# Shaping a minibinder against Leptospira lipase

The target is a lipase from Leptospira.

Target sequence: MSSNSASVPKAGRILTFWNILFFLFISCAGKEEGQRGLSALLPLTGPLLRVGIIGDSLSQRSDGFGLREKLGNRFTVTDYSVSGRDVPGWTIEIGTALTGEQDLWIVELGTNDVSGYPIERFPDNYEFLLNEIRSKSNGIVMPTVLPPTIQTGYREKILLINPYLRSLGSRYPIADMETVFLQTENSIPLYPQTDPIHPNPVGYDLMGTVYADSIRTLFIH

Starting binder sequence: MSEEEEEEYNRKREDILLQIMLFYIFNPGKYGAIAEALVEYFKSLPPKSQARVLKRLGEELAK

Modelled complex:
Amino acid sequence: MSSNSASVPKAGRILTFWNILFFLFISCAGKEEGQRGLSALLPLTGPLLRVGIIGDSLSQRSDGFGLREKLGNRFTVTDYSVSGRDVPGWTIEIGTALTGEQDLWIVELGTNDVSGYPIERFPDNYEFLLNEIRSKSNGIVMPTVLPPTIQTGYREKILLINPYLRSLGSRYPIADMETVFLQTENSIPLYPQTDPIHPNPVGYDLMGTVYADSIRTLFIH
Amino acid sequence: MSEEEEEEYNRKREDILLQIMLFYIFNPGKYGAIAEALVEYFKSLPPKSQARVLKRLGEELAK
């Protein structure tokens, strides 16, 4: 196998390319260039899986639901989320996320939609976005059944669209936040008193746990 | 993609865009951050679709 791409050797070293791997690496840059080089050798015994998040303020405020730590170093997590963006807004902007290759796309959207347009349009808008992601990416799509808020008006509409989102489970692996939130909310507060739309850290941890469990079940056997 | 599949796809894109444009006009704080993307999305449509979107927008605003 020809390991070298083309870098001019200096002092007998050779640099290389793709999964590169070349060899590497390299005790350089504090051995860390390492850092990717040695790490890359470790995953050669198991897959490195890439998770992308297409979401809103829930993902953004929670730093991707803590998934990087929950999934560990066999996974990468890239959070493309934008606060306030709803499904039609993501449809307009989907190309910005899809420049990255991901093995799984978490879609965490809908909370902003319930205040944005007549909610009976949500299923059609959501289906169109999912089809756009599927036509432009090879990653598995994982829709989210939403955590209900405690904000009057929002909660009722989220509970109205969640049956549709759950029905996607016949076609997609789904992550169901509503079930866990309803089971937990009477025992432990999941929202701050001052913000009835965005979960507190316990609520975000529940979301991250549901996602991590779903992802592990899907990819690790 | 067949010409029929492409036309159906573009009709769906027209509907999405019209929905956002109508909502943007009445709720500019909600979609103002994506205004440049709206223009680029409109420009990505075939001329026939562009014309239909503008006609439908005018009909809705005249109500």

All structures and outcomes here are computational predictions that no experiment has tested.

## The binder's helices and connecting loop

What happens when the starting binder has aspartate 15 changed to glutamate and alanine 37 to valine?

Predicted affinity falls sharply, and the starting design remains the parent. There, Asp15 in helix 1 only grazes target Arg121, as Ala37 in helix 2 does target Ile92 and Glu93. The mutant cannot be placed reliably on the lipase, and neither substitution can be blamed individually.

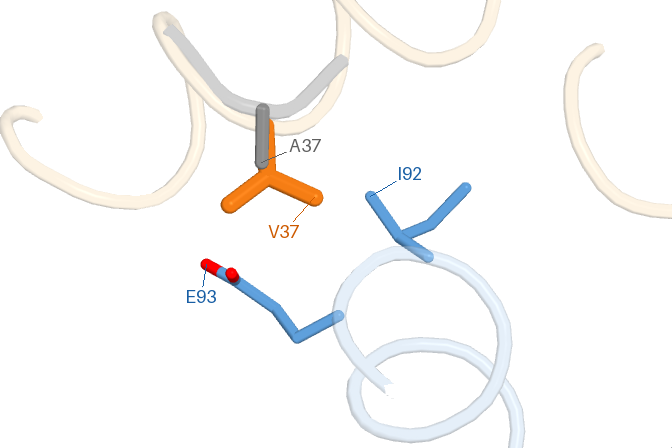
Alanine 37 to valine, overlaid on the parent's pose near target Ile92 and Glu93, with the old side chain gray, the new one orange and target residues blue. In every panel, a dashed line is a polar contact in that particular model; a bond that most other predictions lack is treated as absent in the text.

How does the binder respond to changing isoleucine 34 to serine in its loop?

Predicted binding is stronger, and this mutant becomes the parent. Ile34 rests against target Glu93, whereas Ser34 hydrogen bonds to it through both backbone and side chain. A hydroxyl probably suits that carboxylate better than a hydrocarbon does. Binder Gly32 also gains a backbone hydrogen bond to target Arg85, although helix 1 loses some packing.

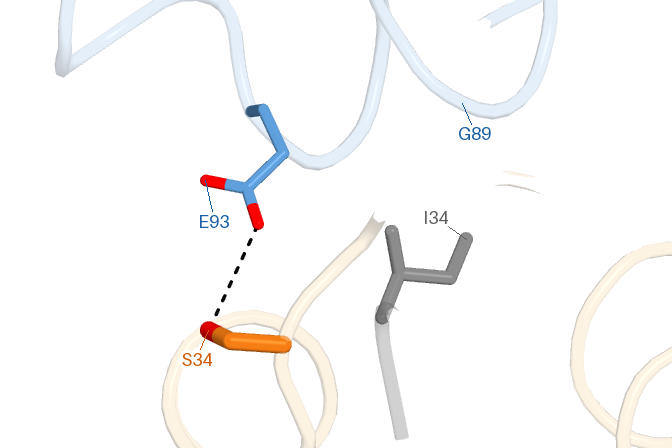
Isoleucine 34 to serine, with target Gly89 and Glu93.

Does changing lysine 30 to asparagine in the same loop matter?

Predicted affinity is about the same, so the parent stays. In this parent, Lys30 only brushes target Gly84 and Ser115, and Asn30 just reaches Gly84, so little seems to be at stake.

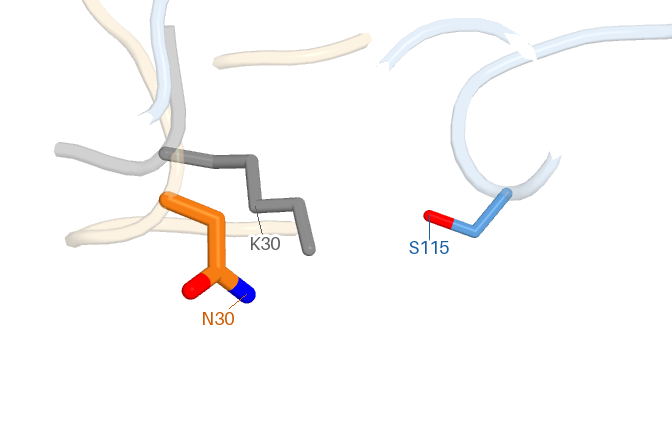
Lysine 30 to asparagine, with target Ser115.

What follows from changing leucine 38 to methionine in helix 2?

Predicted binding hardly changes, and leucine is retained. Leu38 sits against target Ile92, while the more flexible methionine only skims it. A snug fit here appears not to be critical.

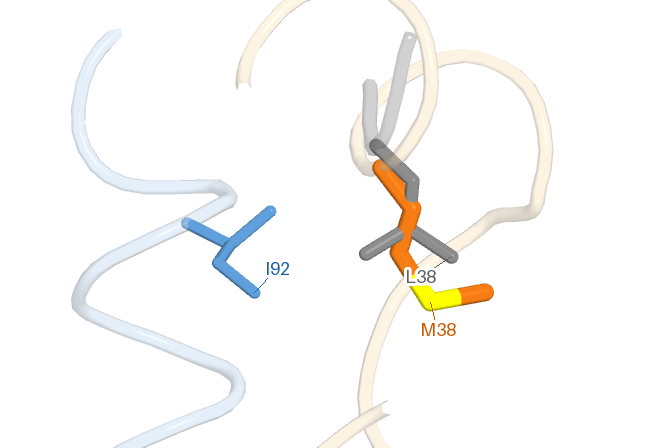
Leucine 38 to methionine, with target Ile92.

Back in the loop, what does changing serine 34 to tyrosine do?

It is predicted to diminish binding, so serine stays. Tyr34 lies against target Ile92 but gives up the hydrogen bonds to Glu93, and binder Gly32 loses its bond to target Arg85. New contacts elsewhere, including a hydrogen bond from binder Tyr24 to target Asp86, apparently do not compensate. Both bulky residues seen at position 34 fare worse than serine.

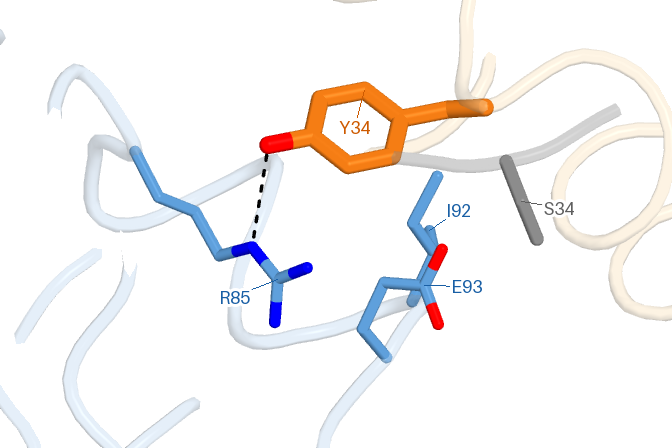
Serine 34 to tyrosine, with target Arg85, Ile92 and Glu93.

How does the loop take a change of tyrosine 31 to proline?

Predicted affinity rises greatly, making this mutant the parent. Tyr31 leans on target Asp86, while Pro31 only grazes Ser83, Gly84 and Arg85. Helix 1, however, gains packing: binder Ile16, Gln19 and Phe23 meet target Asn125, Tyr117 and Gly116, respectively. Proline's own contacts do not explain the result, but its restricted backbone may shape the loop so that the helix seats better.

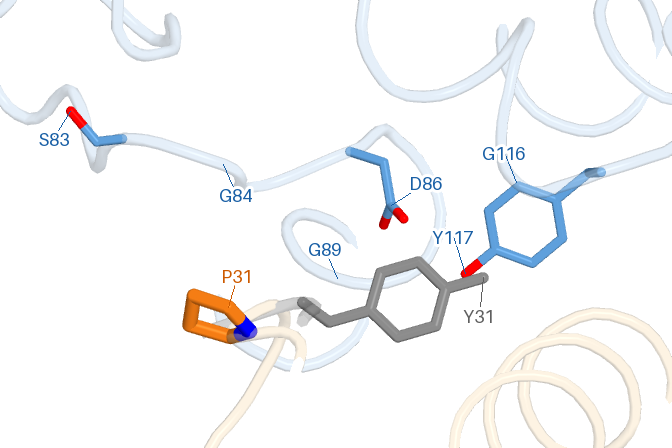
Tyrosine 31 to proline, with target Ser83, Gly84, Asp86, Gly116 and Tyr117.

## The helical face

What is the effect of changing arginine 13 to histidine together with aspartate 15 to threonine in helix 1?

Predicted binding is much weaker, and both substitutions are dropped. In the parent, Arg13 lies against target Phe128, while Asp15 scarcely reaches target Arg121. Losing arginine's long side chain beside the aromatic ring may matter, but the mutant has no dependable pose and the two effects cannot be separated.

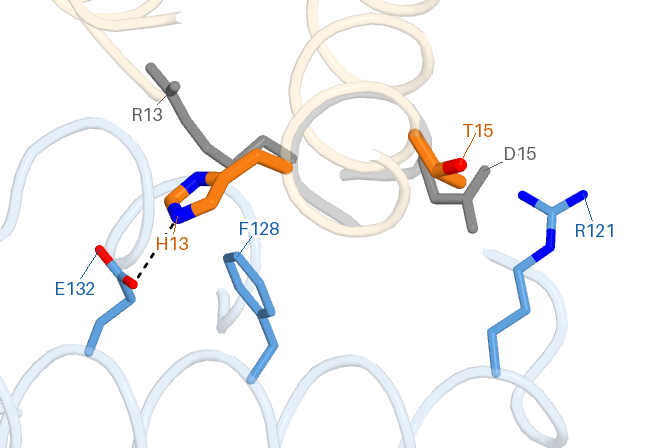
Arginine 13 to histidine and aspartate 15 to threonine, with target Arg121, Phe128 and Glu132.

Further along helix 1, what comes of changing phenylalanine 23 to tyrosine?

Predicted affinity decreases steeply, so the parent is kept. Phe23 fits against target Gly116 and Tyr117, whereas Tyr23 keeps only a glancing contact with Gly116. Binder Ile16 gains target Ile92 but loses Asn125, and binder Gln19 leaves target Tyr117. The added hydroxyl may lack room or a bonding partner.

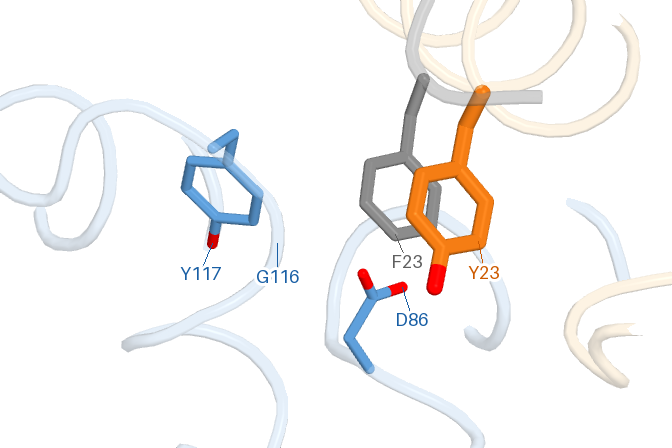
Phenylalanine 23 to tyrosine, with target Asp86, Gly116 and Tyr117.

What about the reverse exchange earlier in the helix, tyrosine 9 to phenylalanine?

This is predicted to diminish binding severely, and tyrosine stays. Tyr9 nestles against target Phe128 and Glu132 and hydrogen bonds to the latter. Phenylalanine keeps the ring but lacks the hydroxyl, and the mutant's placement becomes uncertain. The hydrogen bond is therefore probably an important anchor.

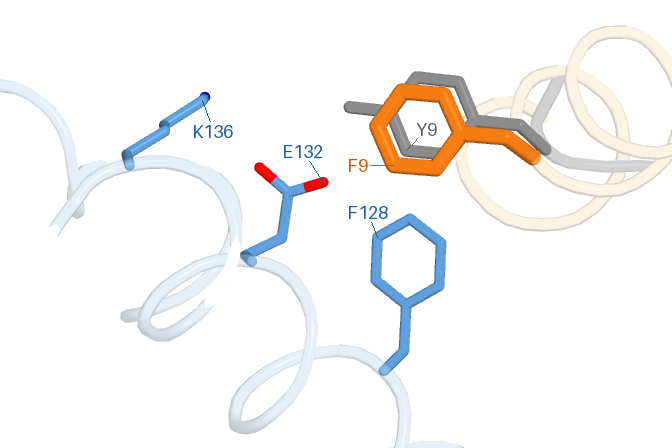
Tyrosine 9 to phenylalanine, with target Phe128, Glu132 and Lys136.

How does a mutant fare that changes tyrosine 9 to glutamate and, in helix 2, leucine 38 to glutamate?

Its predicted binding is far weaker, and it is set aside. No reliable pose emerges. Judging from the parent, Glu9 could repel target Glu132 and would offer no ring to Phe128, while Glu38 would put a charge beside the target's hydrophobic Ile92. Either or both could be responsible.

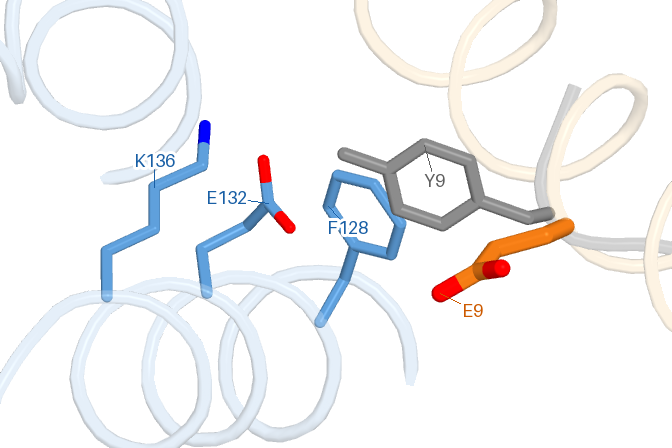
Tyrosine 9 to glutamate, overlaid on the parent's pose, with target Phe128, Glu132 and Lys136.

## The target surface from Ser83 to Glu93

What results from changing isoleucine 20 to glycine in the binder's helix 1 and glycine 32 to serine in its loop?

The pair is predicted to boost binding, and both substitutions pass into the parent. Ile20 presses on target Pro88 and Ile92, while Gly20 hardly reaches Ile92. Binder Gln19 and Ile16 now take up those respective contacts, though packing on target Tyr117 is lost. Ser32 keeps the backbone hydrogen bond to target Arg85 and adds bonds to the backbone and side chain of Asp86. These bonds are a plausible source of the gain, but neither substitution is tested alone.

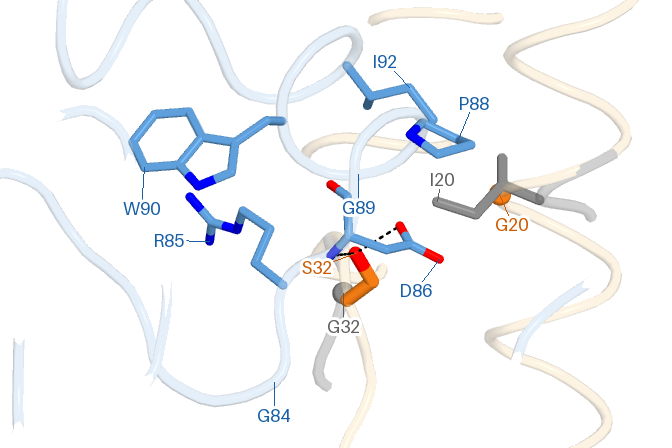
Glycine 32 to serine and isoleucine 20 to glycine, with target Arg85, Asp86, Pro88 and Ile92.

What if the same positions change again, glycine 20 to valine and serine 32 to histidine?

Predicted affinity decreases, so Gly20 and Ser32 remain. Val20 restores packing against target Pro88 and Ile92, while binder Gln19 loses Pro88. His32 still bonds to target Arg85 and Asp86, but trades the backbone of Asp86 for that of Gly84. The smaller residues may allow a closer fit, though the contacts do not clearly explain the decline.

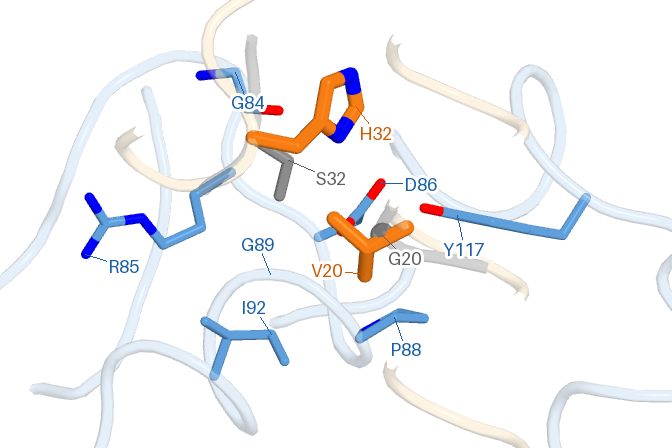
Serine 32 to histidine and glycine 20 to valine, with target Gly84, Arg85, Asp86, Pro88 and Ile92.

How does changing isoleucine 16 to histidine in helix 1 affect the binder?

Predicted affinity falls a long way, and isoleucine is kept. Ile16 is tucked among target Pro88, Thr91, Ile92, Asn125 and Phe128. In the mutant the binder shifts, with His16 meeting target Arg85, Gly89 and Ile92 and hydrogen bonding to Glu93. Binder Arg13 leaves target Phe128, and binder Gln19 loses its bond to target Asn125. A polar ring seems poorly suited to the largely nonpolar site that isoleucine fills.

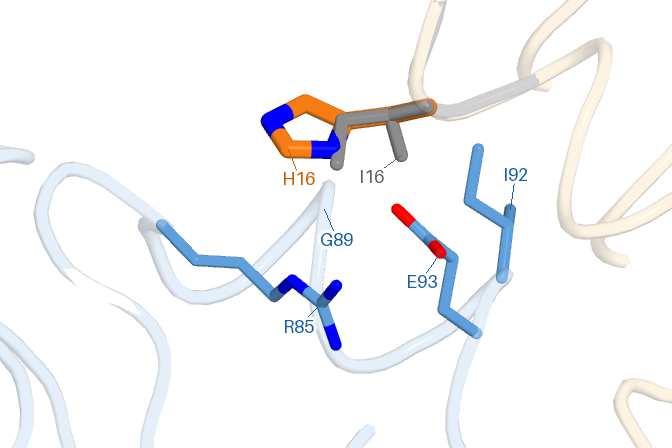
Isoleucine 16 to histidine, with the parent overlaid on the mutant's pose beside target Arg85, Gly89, Ile92 and Glu93.

Does changing alanine 37 to glycine in helix 2 make a difference?

Predicted binding holds roughly steady, and the parent stands. Ala37 rests on target Glu93, whereas Gly37 only skirts Ile92 and Glu93. Binder Ala33 also loses contact with target Gly89. These small contacts seem to contribute little.

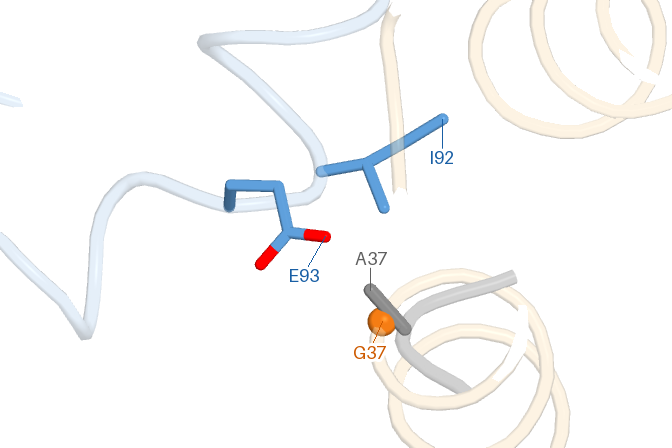
Alanine 37 to glycine, with target Ile92 and Glu93.

What happens on changing leucine 17 to tyrosine in helix 1 along with lysine 30 to arginine in the loop?

Predicted affinity is essentially unchanged, so neither is adopted. Leucine and tyrosine alike only graze target Ile92. Lys30 has no consistent partner in this parent, and Arg30 just brushes target Ser83. Binder Ile16 loses its packing on target Asn125, but both substituted positions appear peripheral.

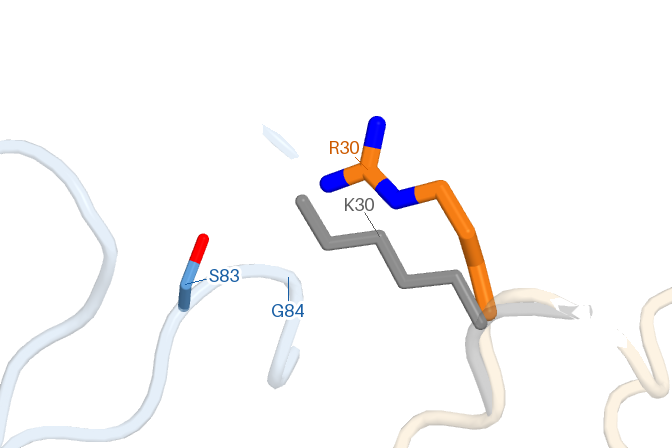
Lysine 30 to arginine, with target Ser83 and Gly84.

## The whole interface

The best design combines isoleucine 20 to glycine, tyrosine 31 to proline, glycine 32 to serine and isoleucine 34 to serine. Its predicted binding is far stronger than the starting binder's, and its interface is modelled with confidence.

Final binder sequence: MSEEEEEEYNRKREDILLQGMLFYIFNPGKPSASAEALVEYFKSLPPKSQARVLKRLGEELAK

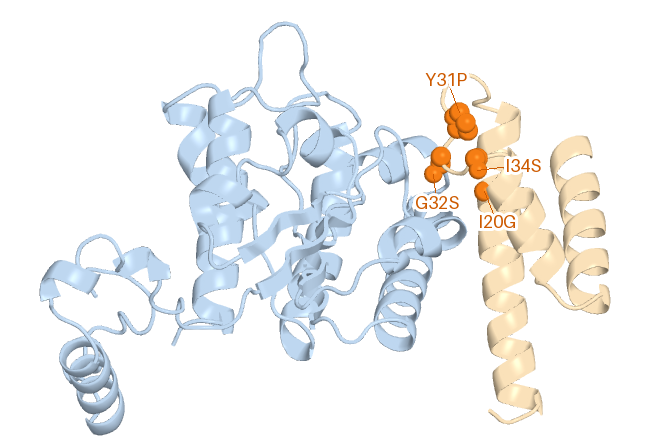
The final complex, with the target pale blue, the binder pale orange and side chains that differ from the start as orange spheres.

On the binder's helix 1, the predictions favor Tyr9, whose hydroxyl reaches target Glu132, hydrophobic Ile16 between target Ile92 and Phe128, and the plain aromatic ring of Phe23 against target Gly116. Binder Lys12 and Arg13 also lie against target Phe128, and binder Gln19 bonds to target Asn125, though their individual contributions are untested.

In the binder's loop, they favor proline at 31 and small hydrogen-bonding residues facing the target's acidic groups: Ser34 for Glu93 and, in combination with Gly20, Ser32 for Asp86. Helix 2 covers target Ile92 with Leu38 and Tyr41. The binder tolerates glycine at 37, methionine at 38 and the substitutions tried at 17 and 30.

The predictions argue against removing the hydroxyl at binder position 9, adding one at 23, placing histidine at 16 or putting a bulky residue at 34. They also disfavor the pairs Glu15 with Val37, His13 with Thr15, Glu9 with Glu38, and Val20 with His32, without showing which member of each is at fault.